# Substitutions in a minibinder against ureidoglycolate lyase

The target was ureidoglycolate lyase from Zobellella.

Target sequence: MTLTISAQPLTAAAFAPFGDVIESENQHQFYINDGKALRYHDIARVGIAGSEAHVGISLVDVSPWSLPLAVTLMEKHPKGSQAFIPLDDQPFLILVAPCGTTPAPGDIRAFVSNGRQGINYHADTWHHPIVSLQDQQRFIIVDRIGKDDNCDLHHLEPGQLEVVLG

Starting binder sequence: GVTPEDARYPLSLDHLQYLAETYSADLRERASSLAEYLRLFAARHGYEIEDAELQRAFAARRAGQTGRIISVRRR

In silico complex, binder last:
Amino acid sequence: MTLTISAQPLTAAAFAPFGDVIESENQHQFYINDGKALRYHDIARVGIAGSEAHVGISLVDVSPWSLPLAVTLMEKHPKGSQAFIPLDDQPFLILVAPCGTTPAPGDIRAFVSNGRQGINYHADTWHHPIVSLQDQQRFIIVDRIGKDDNCDLHHLEPGQLEVVLG
Amino acid sequence: GVTPEDARYPLSLDHLQYLAETYSADLRERASSLAEYLRLFAARHGYEIEDAELQRAFAARRAGQTGRIISVRRR
């Protein structure tokens, strides 16, 4: 039996168990530079483990995925957070599950961004690769660079789970 | 449904290699070939990849076919 879930709007409250939503709404904010800039302060924190690892800034170009999205792979990175910050205003699809146990199809949550949001997965949060919807979409990635193990994988049975936009 | 022993999961060769090299670079030192490296990485996560499947995927990539799909099995 295929479970079909509809992506929900990405909000900080709903996403909080999984990570941070990078957006200007509801932030600690203040003007700097004599009023020339408004800073939205400390929205997300980068965390890494391991003395020989460092934080890197990378780019990725994501080709659009087909919907309904057949979900076959989830992954997580136990040793660091991972931010995806889009360089355009296209919505994108995010699939996550809580850290801890291997995610069953019913544990997976789907969100769609509103075009003005990025995300930062907390370390150890299960996630699907970022899903671009319409066109190729470029993201800044901020995450851990290291040589030691930092990935756990889980495959779902083919046909167990698909995701649609509401 | 398919039982776990019979299930096979599609996976891009390029994606598998990216994950291994990005998130388990040190594991490469324990392998005598790229194929062995990728099988060891998959095995660490509870998956088995038949060597013949990997060899076909590598051959296809050498022939210019990108995004080649491998079928992996949960152990």

Every structure and every effect on binding described here was computed by a predictive model, and none was measured.

## 1. L11->F + S24->W

For L11->F + S24->W, the model expected binding to rise over the starting design. In a binder loop, S24 had hydrogen-bonded to target D149, whereas the tryptophan lay against both D148 and D149. On the binder's first strand, L11 had only grazed target L73 and H155, and the phenylalanine settled against H155. Broader aromatic surfaces probably helped, though neither substitution was tested alone. This variant became the parent, the design on which further substitutions were made.

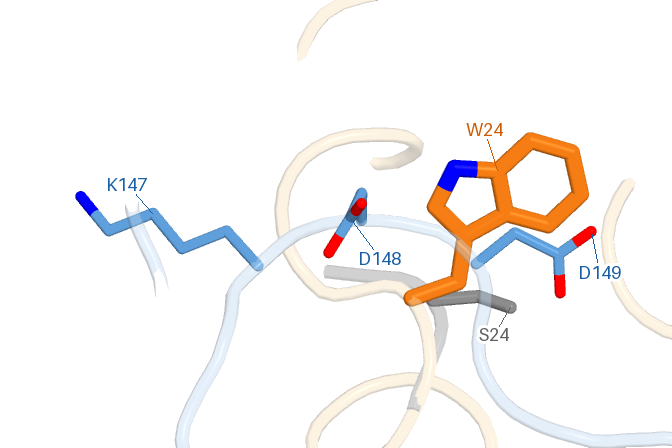
Binder S24->W beside target K147, D148 and D149, with the old side chain gray, the new one orange and target residues blue. Throughout, dashed lines are the polar contacts of just the one model drawn; the text follows the consensus of the predictions, so the two can differ.

## 2. Y23->A

Y23->A was predicted to make a far looser binder than the parent, and was dropped. From the binder's first helix, Y23 had hydrogen-bonded to target H77 and Q82, rested against H77, N150 and C151, and paired its backbone with that of N150. With alanine there, the model could not place the binder reliably, which suggested that the tyrosine side chain was an anchor.

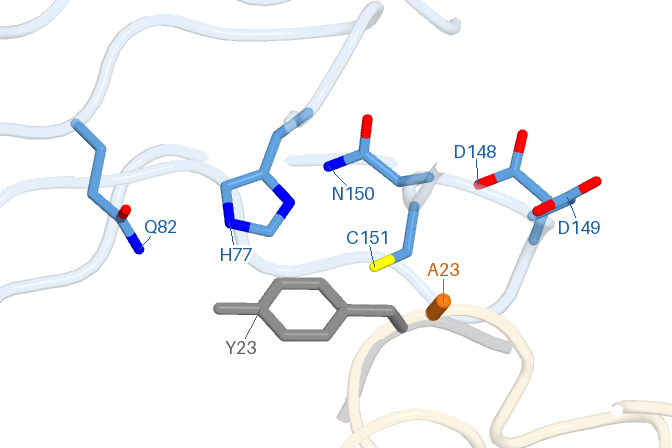
Binder Y23->A, overlaid on the parent's pose, with target H77, Q82, D148, D149, N150 and C151.

## 3. F11->Y + R44->N + R73->D + R75->V

The predicted consequence of F11->Y + R44->N + R73->D + R75->V was greatly weakened binding, so the parent stayed. Binder F11 had leaned on target H155, and binder R44 had formed salt bridges with target D149 and D152. In the binder's tail, R73 had made only slight contact and R75 nothing steady. Losing so much positive charge may have suited this acidic site poorly, but no dependable complex emerged to show the cause.

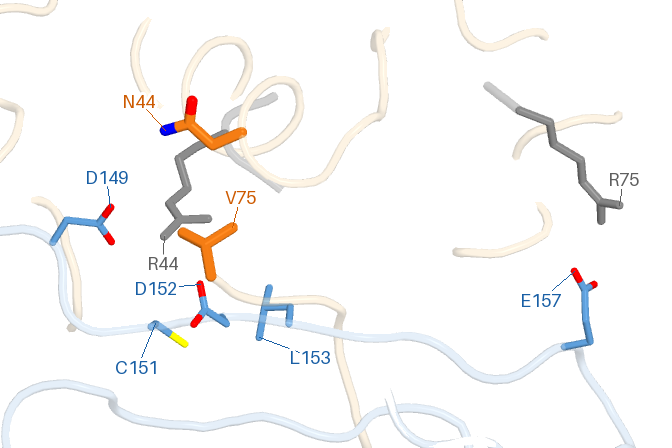
Binder R75->V and R44->N, overlaid on the parent's pose, with target D149, C151, D152, L153 and E157.

## 4. A25->P + H45->K

A25->P + H45->K in the binder was expected to raise affinity for the target, and both were carried forward. In the binder's third helix, H45 had rested on target D152 and L153. The lysine kept the L153 contact, formed a salt bridge with D149 and hydrogen-bonded to the backbone of C151, while binder R44 gave up its salt bridges. Binder P25 still lay against target K147 but lost alanine's backbone hydrogen bond, as proline has no amide hydrogen. The lysine seemed the likelier source of the gain, although proline may have steadied the start of the second helix.

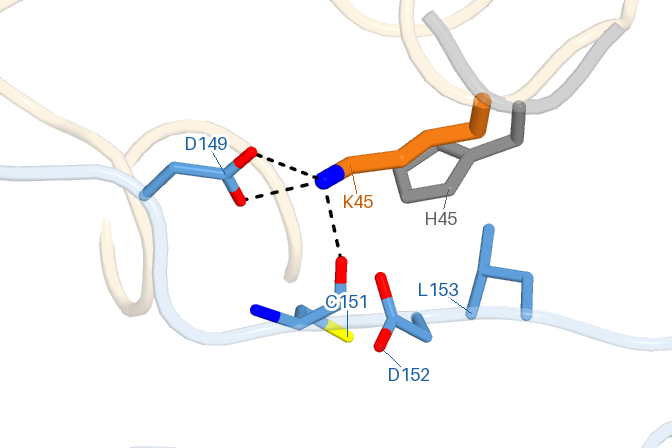
Binder H45->K with target D149, C151, D152 and L153.

## 5. H15->K

For H15->K, the model expected stronger binding, and the variant became the parent. H15, in the binder's first helix, had scarcely reached target L73 and E75. Lysine, longer and more reliably charged, made a salt bridge with E75, the simplest explanation for the gain. Elsewhere, binder Y9 came against target P158, and binder R74 hydrogen-bonded to the backbone of target H155.

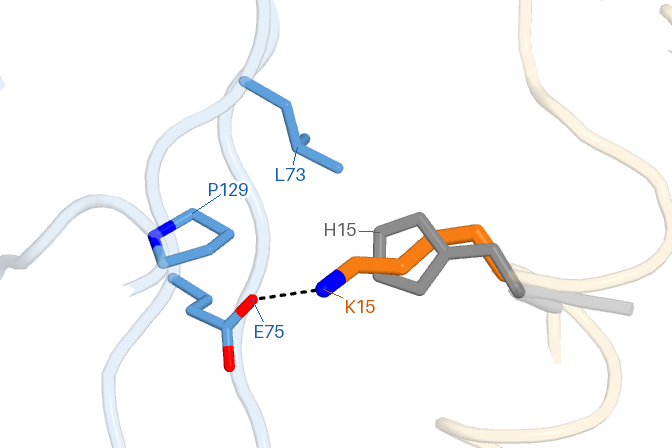
Binder H15->K with target L73, E75 and P129.

## 6. A7->I

A7->I left the binder, by prediction, neither tighter nor looser than the parent, and was not kept. In a binder loop, the isoleucine lay against target E157, which alanine had only brushed, and binder P10 met target P158. However, binder Y9 lost its hydrogen bond to E157 and its contact with P158, so gains and losses may have cancelled.

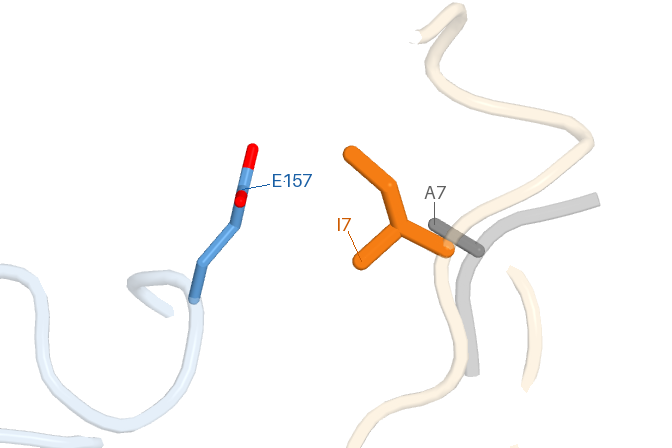
Binder A7->I beside target E157.

## 7. Y9->R + P10->L

The computed consequence of Y9->R + P10->L was weakened binding, and the parent was retained. On the binder's first strand, Y9 had covered target H155, E157 and P158 and hydrogen-bonded to E157. Arginine found no lasting partner, despite the nearby glutamate. Binder L10 kept proline's backbone hydrogen bond to target H155, and both it and binder R74 now pressed against that histidine, apparently too little to replace the aromatic ring.

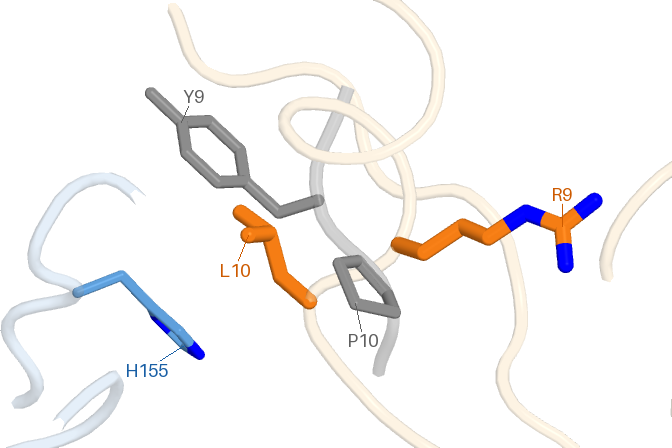
Binder Y9->R and P10->L near target H155, with the parent overlaid on the variant's pose.

## 8. A7->F + P10->D + L19->F + P25->G

A7->F + P10->D + L19->F + P25->G was expected to lower affinity sharply, and none was kept. In the binder's first helix, L19 had contacted target L153, and the phenylalanine spread onto L73, E75 and C151 as well. It may have crowded its neighbours, since binder K15 lost its salt bridge to E75 and binder K45 its contact with L153.

Binder F7 lay on target E157, to which binder Y9 no longer hydrogen-bonded. Binder D10 kept the backbone bond to target H155, and binder G25 traded packing against target K147 for a backbone hydrogen bond. Removing both prolines could also have loosened the binder itself.

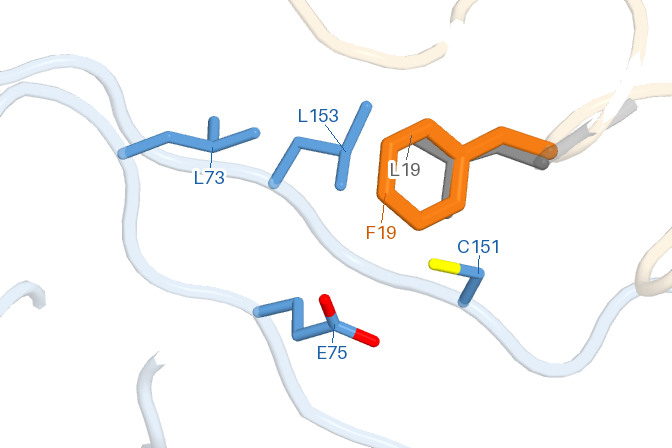
Binder L19->F with target L73, E75, C151 and L153.

## 9. F41->L

For F41->L, the model expected binding to fall steeply, so the parent stood. F41, in the binder's third helix, had made only glancing contact with target L153, yet the leucine variant had no convincing docked position. The contacts did not explain so large an effect. Perhaps the ring supported the binder's own fold just behind the interface.

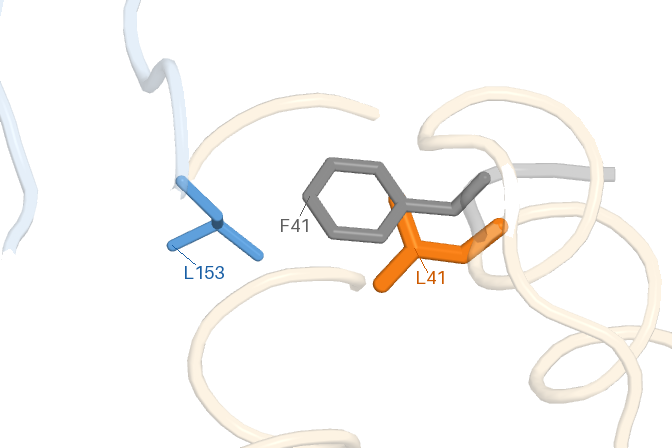
Binder F41->L beside target L153.

## 10. F11->N + K15->R + Y23->L + R74->E

F11->N + K15->R + Y23->L + R74->E gave a far looser predicted binder than the parent and was discarded. Binder F11 had by now been covering target L73, L153 and H155, while binder K15 and R74 had held target E75 and the H155 backbone, respectively. The variant could not be positioned with confidence. Losing binder Y23 might have sufficed, as in variant 2, but a small polar residue at 11 and a charge reversal at 74 could have contributed.

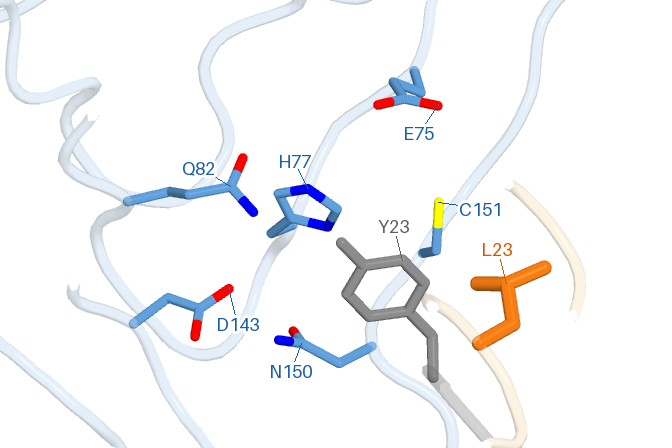
Binder Y23->L with target E75, H77, Q82, D143, N150 and C151.

## 11. T22->I + P25->G + Y47->F + R74->N

The modelled consequence of T22->I + P25->G + Y47->F + R74->N was much weaker binding, leaving the parent in place. Binder Y47, in a loop, had hydrogen-bonded to the side chain and backbone of target H155, and phenylalanine kept only the ring contact. Binder N74 also lost arginine's bond to that backbone. Binder Y9 loosened its hold on target E157 and P158, although binder R8 gained packing and a salt bridge with E157.

Binder position 22 still only skimmed target G146, and G25 behaved as in variant 8. The missing bonds to H155 were a plausible cause, but the glycine, common to both variants, could not be excluded.

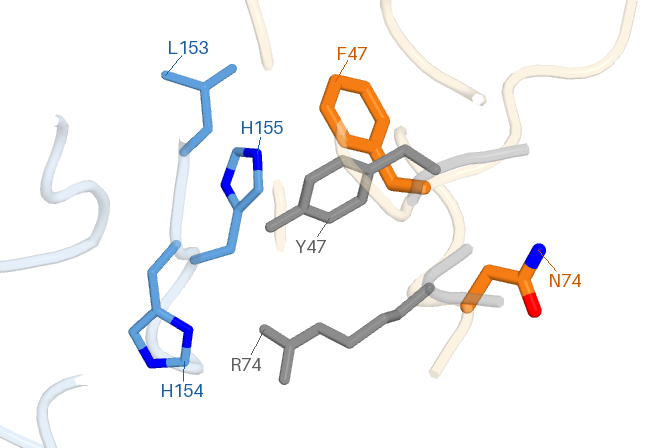
Binder Y47->F and R74->N with target L153, H154 and H155.

## 12. D26->E

D26->E in the binder was expected to lower affinity greatly, and was not adopted. In the binder's second helix, D26 had lain against target K147 and shared a backbone hydrogen bond with it, whereas glutamate hardly met K147. The charge was unchanged, so the extra methylene probably upset the local geometry that brought the backbones together.

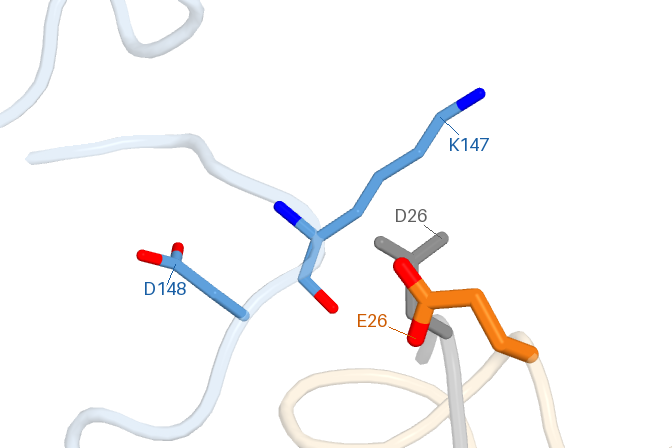
Binder D26->E with target K147 and D148.

## 13. A7->I + T22->S

For A7->I + T22->S, the model expected binding to hold about level, and the parent was unchanged. Binder I7 again rested on target E157 while binder Y9 lost its E157 hydrogen bond and P158 contact. Binder S22, like threonine, only skirted target G146. Binder Y47 lost its hydrogen bond to the side chain of target H155, suggesting that this bond was dispensable.

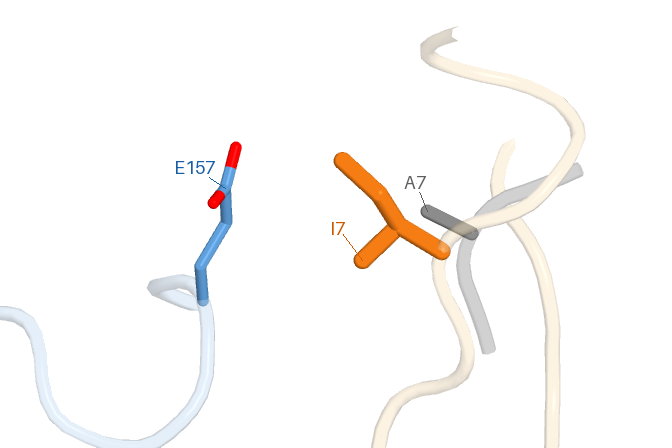
Binder A7->I next to target E157.

## 14. K15->R + K45->G

K15->R + K45->G was predicted to make the binder much looser than the parent, and was set aside. Binder R15 preserved the salt bridge to target E75 and added contact with L73. Glycine at binder position 45, however, lost lysine's salt bridge to target D149, its hold on C151 and most of its contact with L153. Binder R44 took over D149, and binder Y9 slipped off target P158. The contacts pointed to position 45, though arginine at 15 was not tested alone.

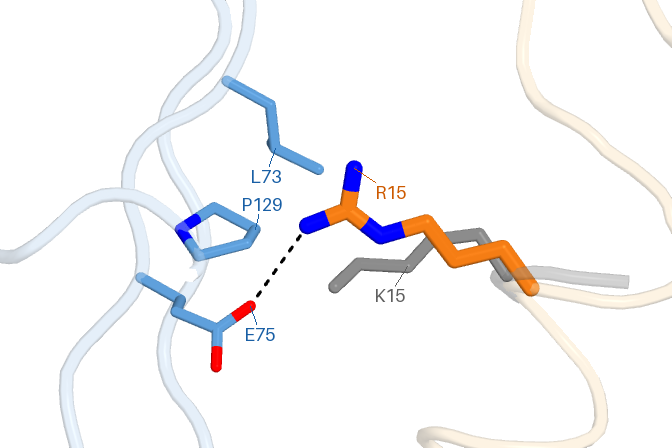
Binder K15->R with target L73, E75 and P129.

## 15. A7->I + A42->L + A52->E + G67->P

The predicted consequence of A7->I + A42->L + A52->E + G67->P was strengthened binding, and the variant became the parent. Binder I7 and P10 met target E157 and P158 at the expense of binder Y9, as in variant 6, and binder Y47 lost its bond to the side chain of target H155. The binder's L42 (third helix), E52 (fourth helix) and P67 (a loop) had no steady contact with the target, nor had the residues they replaced. Since A7->I alone had been neutral, the contacts did not explain the gain; a better-organised binder fold was one possibility.

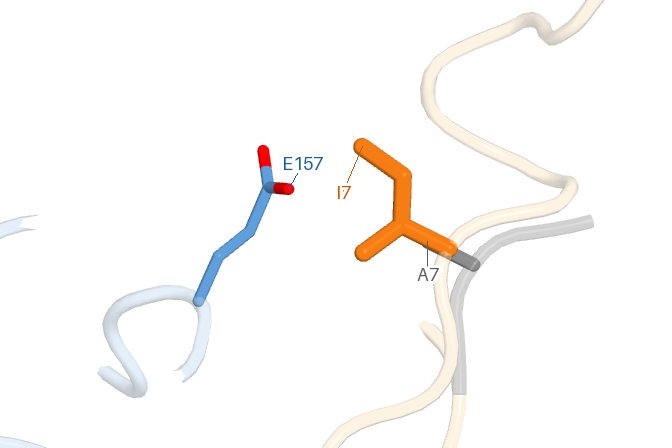
Binder A7->I with target E157.

## 16. F11->V + K15->R + T22->I + K45->F

F11->V + K15->R + T22->I + K45->F was expected to cut affinity severely, so the parent remained. No trustworthy complex was found. Binder K45 had been bridging to target D149 and D152 and bonding to the C151 backbone, which phenylalanine could not do. Valine at binder position 11 was probably too short to span target L73, L153 and H155. The effects at binder 15, the partner of target E75, and at the marginal position 22 could not be separated from these.

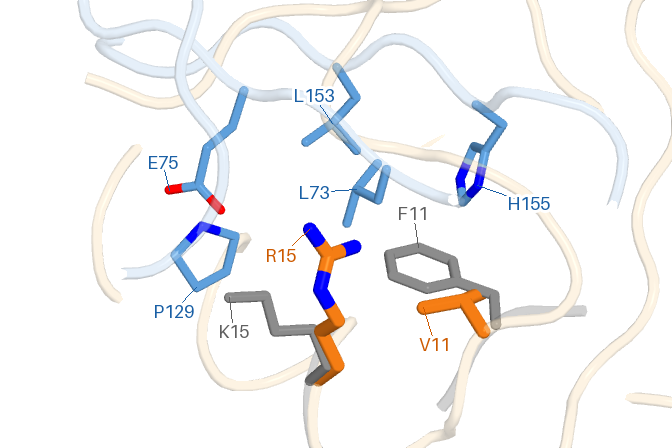
Binder K15->R and F11->V, overlaid on the parent's pose, with target L73, E75, P129, L153 and H155.

## 17. L19->I + W24->Y

L19->I + W24->Y made a far looser binder than the parent in the model, and was not carried forward. Binder L19 had rested on target L153 and binder W24 on target D148 and D149, but the variant's placement was too uncertain to interpret. Isoleucine branches closer to the backbone and suits a helix less well, and tyrosine offers a smaller face than tryptophan. Either seemingly conservative change might have spoiled the fit.

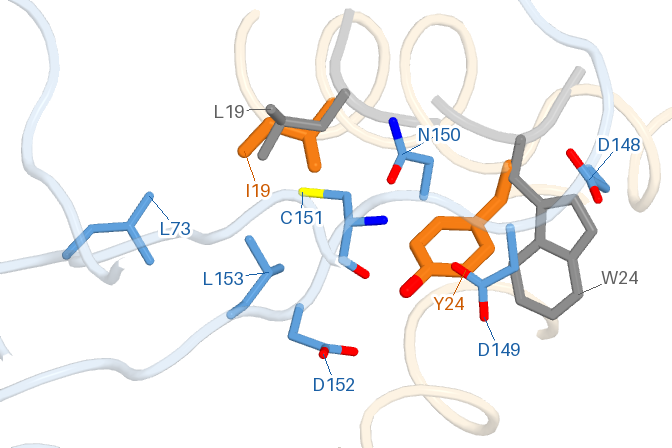
Binder W24->Y and L19->I, overlaid on the parent's pose, with target L73, D148, D149, N150, C151, D152 and L153.

## 18. K15->L + W24->A

For K15->L + W24->A, the model expected a large fall in binding, and the parent was kept. Binder L15 lost the salt bridge to target E75 and only brushed L73, while binder A24 made faint contact with target K147 and D149 in place of tryptophan's broad cover. Binder K45 also lost its packing against target C151. Binder Y23, F41 and R44 gained interactions with target H77, L153 and D149, respectively, but apparently could not compensate. Both losses at the substituted sites fitted the gains in variants 1 and 5.

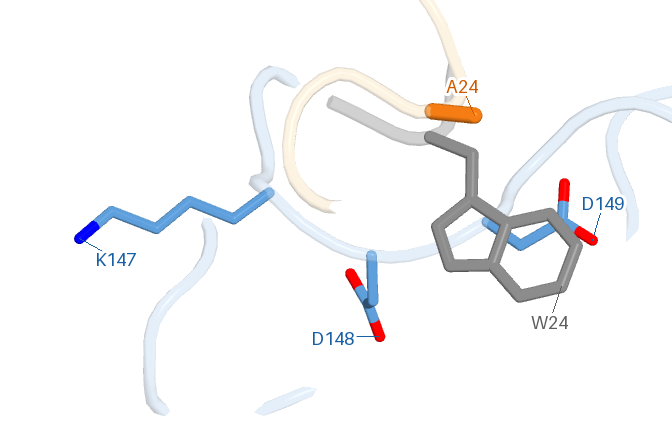
Binder W24->A with target K147, D148 and D149.

## The best design

Variant 15 was the best overall, with a confidently modelled interface and far stronger predicted binding than the start. It carried A7->I + L11->F + H15->K + S24->W + A25->P + A42->L + H45->K + A52->E + G67->P.

Final binder sequence: GVTPEDIRYPFSLDKLQYLAETYWPDLRERASSLAEYLRLFLARKGYEIEDEELQRAFAARRAGQTPRIISVRRR

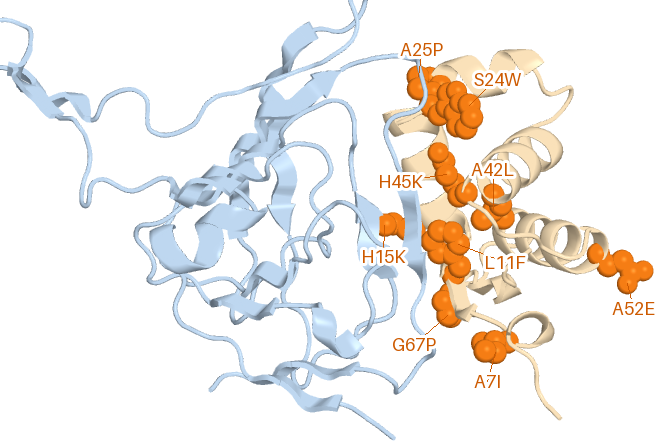
The final complex, with the target pale blue, the binder pale orange and side chains that differ from the start as orange spheres.

## What this target wanted from a binder

The predictions favored a binder that followed the target's K147 to P158 stretch with aromatic side chains and met nearby carboxylates with lysines. Single substitutions gave the firmest evidence, supporting binder Y23 against target H77, Q82, N150 and C151, binder K15 opposite target E75, the short D26 beside target K147, and F41 just behind the interface.

Combined substitutions, less conclusively, favored binder K45 at target D149, C151 and D152, and the broad W24 over target D148 and D149, with P25 next to it. Around target L153 and H155, they favored aromatic rings at binder 9 and 11, leucine at 19, and side chains at 47 and 74 able to hydrogen-bond to the H155 backbone. Binder position 7 tolerated isoleucine and 22 tolerated serine, while changes away from the interface appeared worth exploring.

The predictions argued against shrinking the aromatic side chains, replacing the interface lysines with uncharged residues, or removing several arginines at once. They also warned against assuming that similar residues were interchangeable, since D26->E and F41->L each sufficed for a large loss of predicted binding.